The target is thioredoxin from Diphyllobothriidae.

Target sequence: MVVLKIASSEEFKEKIATGPSIVDFYATWCGPCKMLAPKLEKLAEDTKNVVFLKVDVDECEDLAQTYEVTAMPTIIGFKDGTYVNRVVGANEDQIKELLKKLTE

Starting minibinder sequence: GRILRKSREAVEKAREMRKAGESEKMILFTAKNTLLVLLRKFSEKELIELYNRVKKENDIEGILKAHEEFERLVKEKGLDQ

Predicted complex (target, then binder):
Amino acid sequence: MVVLKIASSEEFKEKIATGPSIVDFYATWCGPCKMLAPKLEKLAEDTKNVVFLKVDVDECEDLAQTYEVTAMPTIIGFKDGTYVNRVVGANEDQIKELLKKLTE
Amino acid sequence: GRILRKSREAVEKAREMRKAGESEKMILFTAKNTLLVLLRKFSEKELIELYNRVKKENDIEGILKAHEEFERLVKEKGLDQ
């Protein structure tokens, strides 16, 4: 599995609609985001049954506003299209906790 | 109350980030997106107009001034919850 880049709000809604998903809100100029990205790719390889997505906040400004993303990275978990929880900052341990909650 | 506090905290955060030498893009994103999130909750004409101006603003000082205008409008109109 790989982390899939979302290009539009319509694609976003489709990808989170069924089952558990985790979304990395990032920017290309964000240092902590760059450091987190390879760790998320590894988690995606090692995690079954969770869809891993990423959203560039400069490309999808409306999504960043809708989910009130005001710091980066922000990682948000969904289940069947419904918000579950978020992690603000590049905290791998908290992200693993969020993944555990999504798969319960 | 909470609305004015969130705006003031965002301005203080932006100034702290600037003193710490954080990237201008991170400072701009934080201050601008916080203000947009606050503004989109209102339907008053002057706040809608400010929202539209803030969306197009790419200067940090412009965003900080917009926070001040937001706080003034919220106070004057009694909108702070």

All structures and binding effects described here are predicted by computation, not measured.

## Trial 1

Together, the binder mutations K25Y, F29L and R40Q rank far lower than the starting design. All lie on helix 2, where K25 rests against target W29, F29 lies among target W29, V57, V69, T70 and M72, and R40 hydrogen-bonds to the backbone of target Q65. Leucine may underfill that largely hydrophobic patch, but the variant cannot be placed reliably and no single mutation can be blamed.

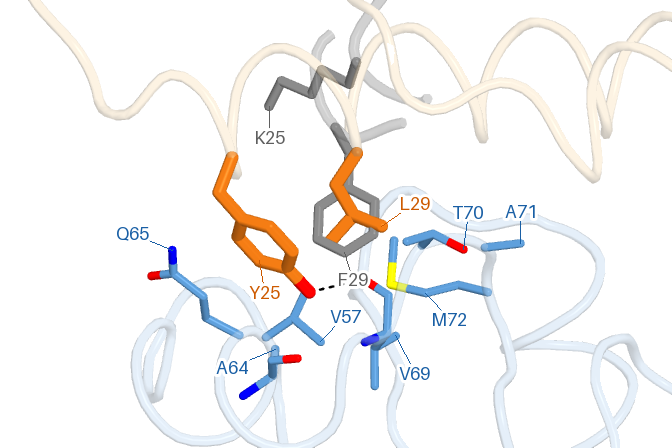
F29L and K25Y near target V57, V69, T70 and M72, with old side chains gray, new ones orange and target residues blue. Throughout, dashed lines are the polar contacts of just the one model drawn; the text counts only contacts that most of the models share.

## Trial 2

With E24D and Y51I, the modelled interface improves, and this variant becomes the running best. Position 24, on helix 2, makes no lasting contact before or after. On helix 3, isoleucine gives up the hydrogen bond from Y51 to target Q65, so the contacts do not explain the gain.

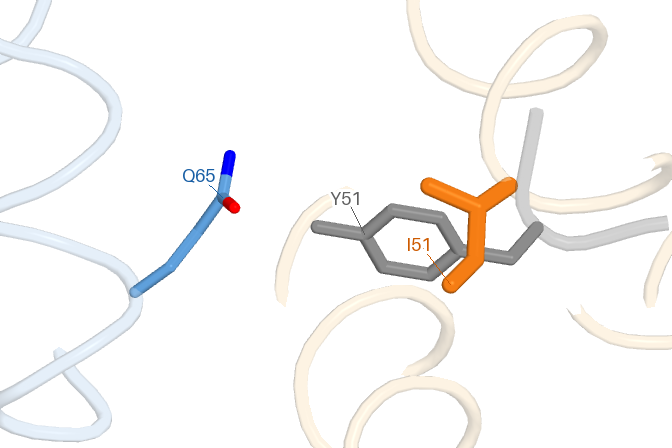
Y51I beside target Q65.

## Trial 3

K55L is predicted to impair binding severely. This helix 3 lysine has no stable target contact in the running best, and the variant has no dependable pose. Losing a charge may matter, but the contacts leave the cause open.

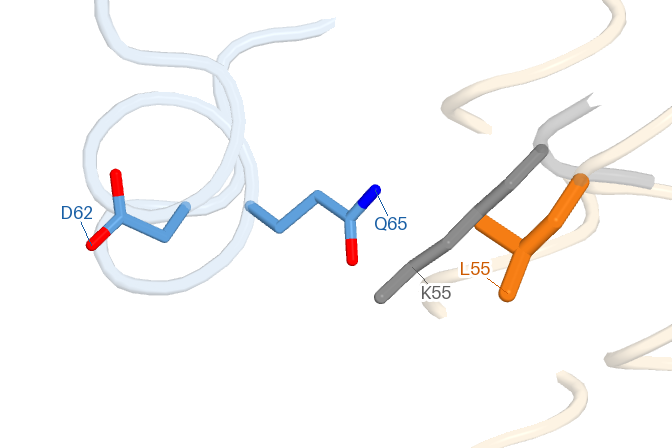
K55L near target D62 and Q65.

## Trial 4

L36Q underperforms the running best in silico. Both side chains reach from helix 2 to lie against target Q65, suggesting that this contact is better served by a nonpolar surface than by an amide, which is costly to shield from water.

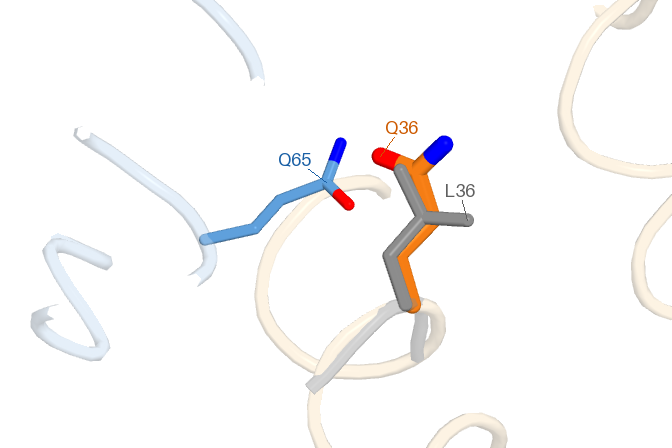
L36Q beside target Q65.

## Trial 5

F29Y ranks far lower. The ring still meets target W29, V57, T70 and M72, but packing against target V69 gives way to a hydrogen bond with its backbone. That bond probably fails to repay the cost of fitting a hydroxyl into a hydrophobic site.

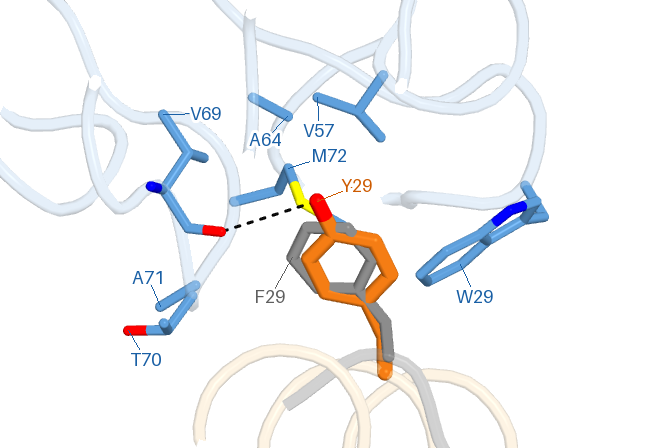
F29Y among target W29, V57, V69, T70 and M72.

## Trial 6

The modelled interface deteriorates sharply with K25F and M26L. In the running best, both positions touch target W29, and M26 also reaches target C30. Branched leucine may fit less well than flexible methionine, but the variant's placement is uncertain and either mutation could be responsible.

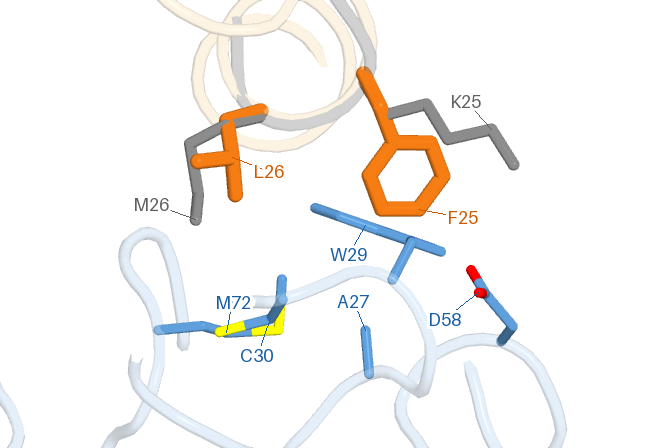
M26L and K25F laid onto the earlier design's pose, near target W29, C30 and M72.

## Trial 7

Combining R40W with K55Q is predicted to impair binding greatly. R40 packs against and hydrogen-bonds to target Q65, while K55 has no regular partner. No reliable pose emerges for the variant; a rigid indole may be a poor substitute for long, polar arginine, though K55Q could also contribute.

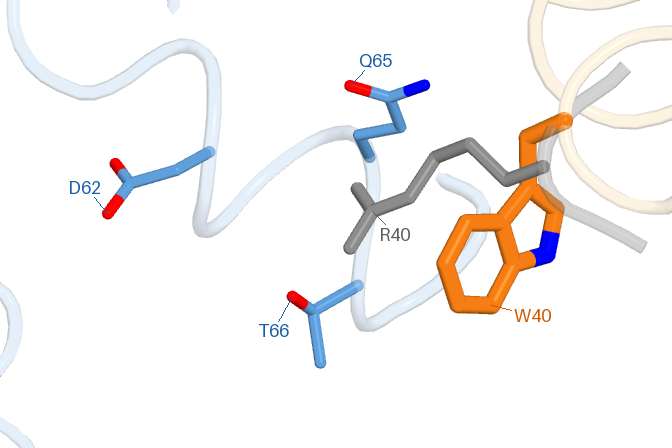
R40W near target D62, Q65 and T66.

## Trial 8

L36A with V37T underperforms by a wide margin in silico. Position 36 still touches target Q65, and position 37 target E68. Alanine is smaller and threonine more polar than the residues they replace, so the surviving contacts probably bury less nonpolar surface.

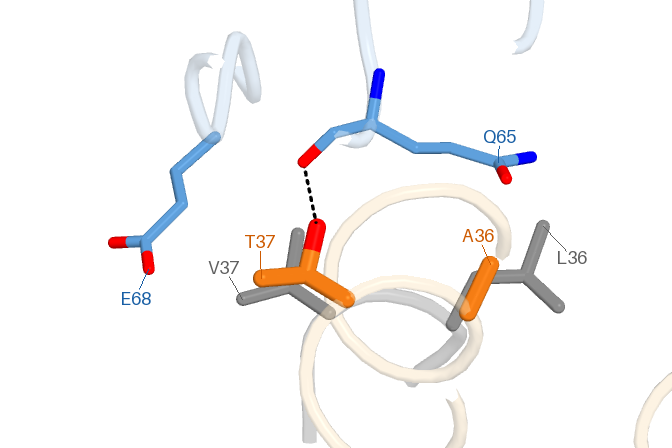
V37T and L36A beside target Q65 and E68.

## Trial 9

V37I outperforms the running best in silico and is carried forward. Valine touches only target E68, whereas isoleucine, one carbon larger, also reaches target Q65. Elsewhere, binder M26 gains packing against target M72, and binder T30 against target T70, suggesting that helix 2 sits more snugly.

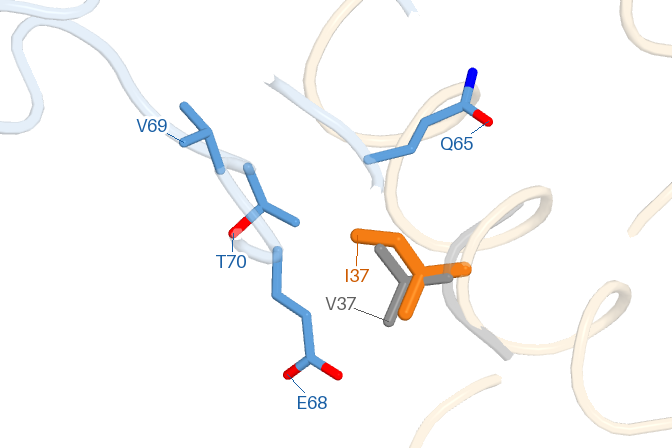
V37I near target Q65, E68, V69 and T70.

## Trial 10

The pair K25P and L36A ranks lower than the new running best. The respective contacts with target W29 and Q65 persist. Proline may strain helix 2 and alanine offers less packing surface, but their effects cannot be separated.

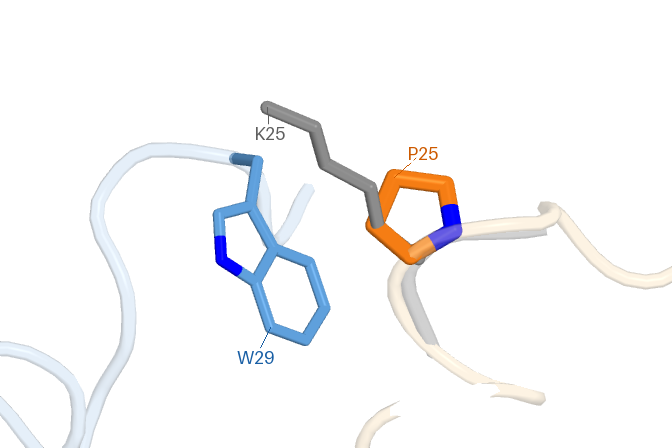
K25P beside target W29.

## Trial 11

With T30H and R40T, the modelled interface deteriorates greatly. T30 packs against target T70 and hydrogen-bonds to its backbone, whereas histidine only grazes it. Threonine at 40, apparently too short, loses arginine's hold on target Q65. Two polar anchors thus disappear together.

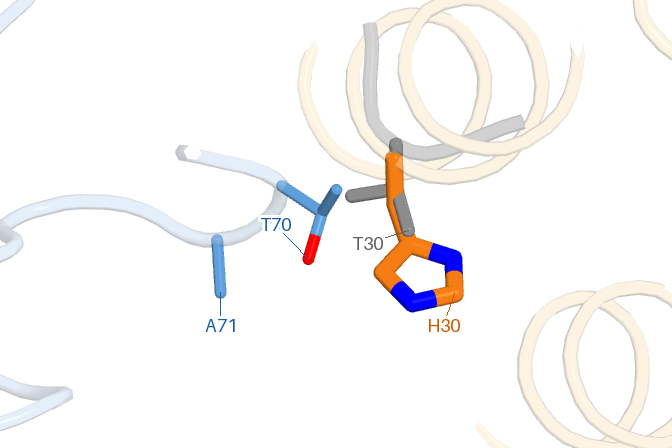
T30H near target T70 and A71.

## Trial 12

T30I and L36A together are predicted to impair binding. Isoleucine has no hydroxyl to bond with the backbone of target T70 and scarcely meets that residue, which binder F29 also stops contacting. A36 still touches target Q65, though its smaller size may add to the loss.

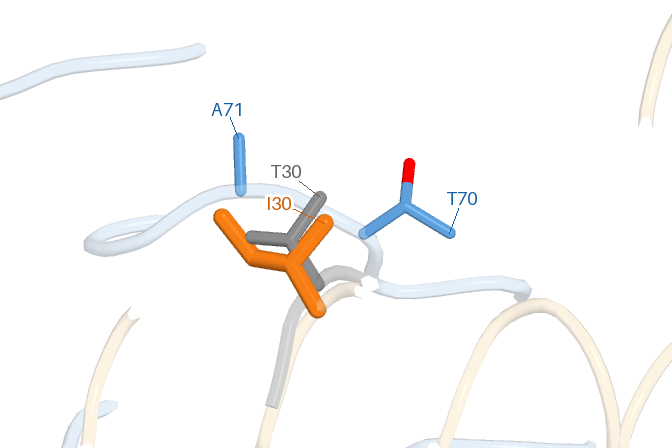
T30I near target T70 and A71.

## Trial 13

The combination of I51Y, N58K and G62A ranks higher and becomes the running best. Unlike isoleucine, the restored tyrosine packs against and hydrogen-bonds to target Q65. Positions 58, in a loop, and 62, in helix 4, remain without lasting target contacts, although alanine may stabilize its helix. Any of these could contribute.

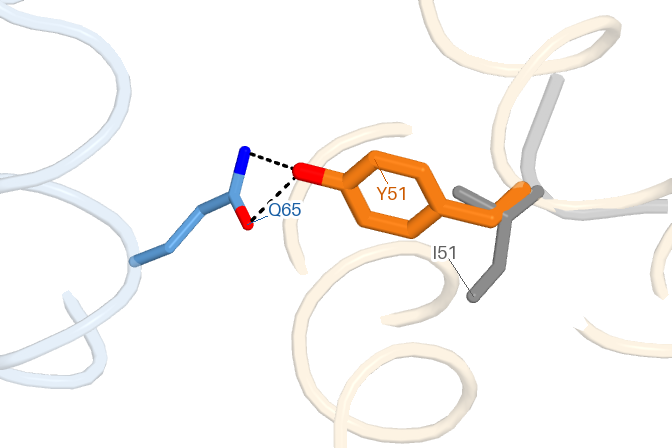
I51Y beside target Q65.

## Trial 14

I37V and K58N, both reversions, together underperform in silico. Valine keeps the contacts with target Q65 and E68, and position 58 engages the target in neither form. Looser packing by valine would agree with trial 9, but a loop effect remains possible.

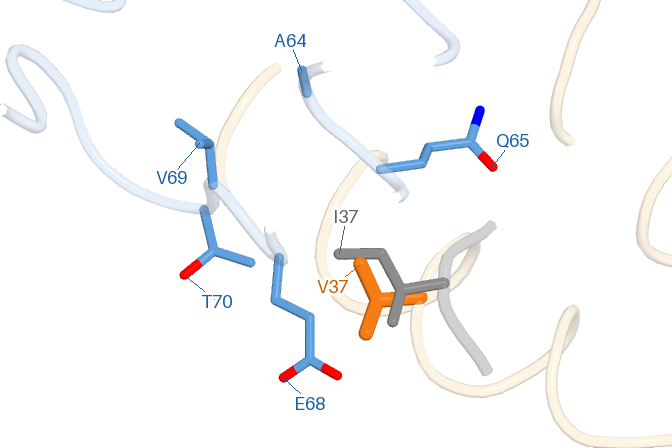
I37V near target Q65, E68, V69 and T70.

## Trial 15

The variant carrying K25E, F29I and R40D ranks far lower. It replaces the lysine against target W29, the ring on the hydrophobic patch and the arginine bonded to target Q65, and has no trustworthy pose. Lost aromatic packing and added negative charge near an acidic target helix are both plausible causes.

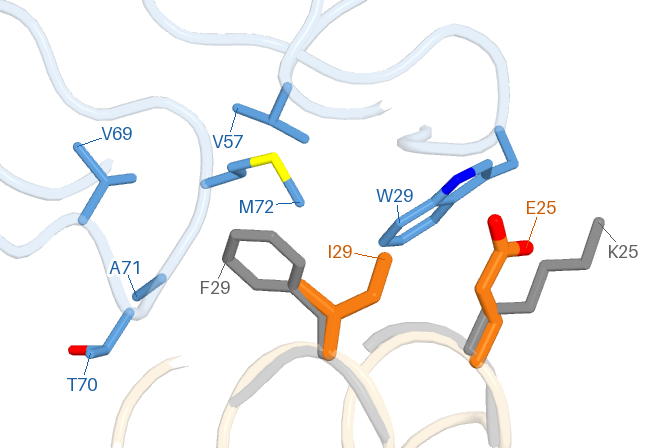
F29I and K25E laid onto the earlier design's pose, near target W29, V57, V69 and M72.

## Trial 16

Under K25N, T34I and K41L, the modelled interface deteriorates steeply. N25 still meets target W29, and I34 turns a glancing contact with target T70 into packing, but L41 loses lysine's faint contact with target E68. Binder M26 also parts from target M72, and binder I37 from target Q65, suggesting that helix 2 shifts unfavorably.

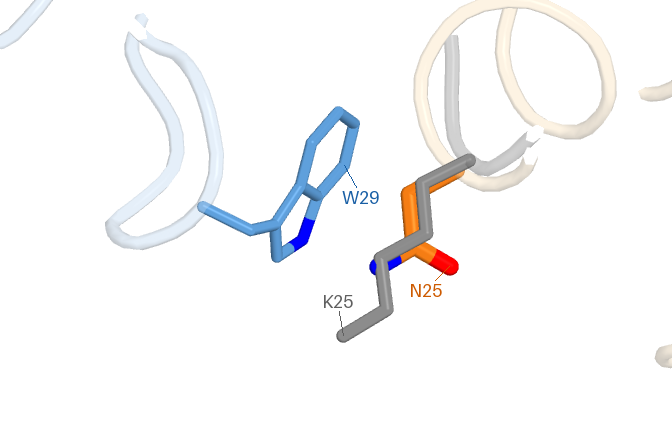
K25N beside target W29.

## The final design

The best design overall comes from trial 13 and ranks far higher than the start. It carries E24D, V37I, N58K and G62A, with tyrosine restored at position 51.

Final sequence: GRILRKSREAVEKAREMRKAGESDKMILFTAKNTLLILLRKFSEKELIELYNRVKKEKDIEAILKAHEEFERLVKEKGLDQ

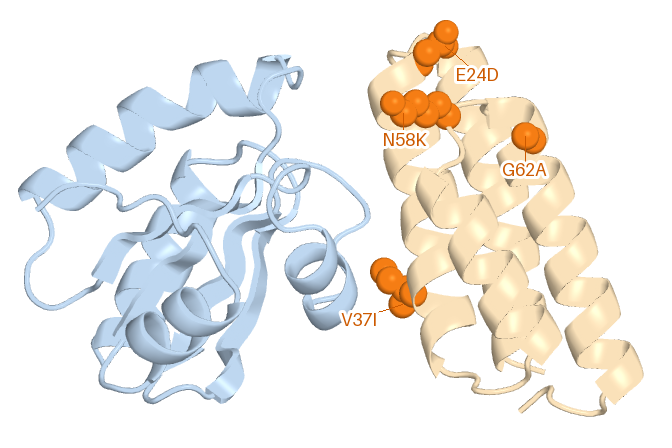
The final complex, with the target pale blue, the binder pale orange and side chains that differ from the start as orange spheres.

## What this target wants

The predictions favor a binder helix that combines hydrophobic packing with hydrogen bonds to the target's backbone. Binder F29 covers the patch formed by target W29, V57, V69, T70 and M72, supported by the long, flexible K25 and M26 around target W29. The small polar side chains of binder T30 and N33 bond to the backbone of target T70 and V69, respectively.

Around target Q65, the favored binder residues are the sizeable aliphatic L36 and I37, with R40 and Y51 supplying hydrogen bonds. V37I is the only improvement traced to a single mutation, and Y51 appears dispensable in at least one background. Binder K55 forms a salt bridge with target E61 in the final model.

The predictions argue against adding a hydroxyl at binder position 29, a polar amide at 36 or leucine at 55. Less directly, because those mutations come in combinations, they also disfavor shrinking L36 or replacing K25, M26, T30 or R40.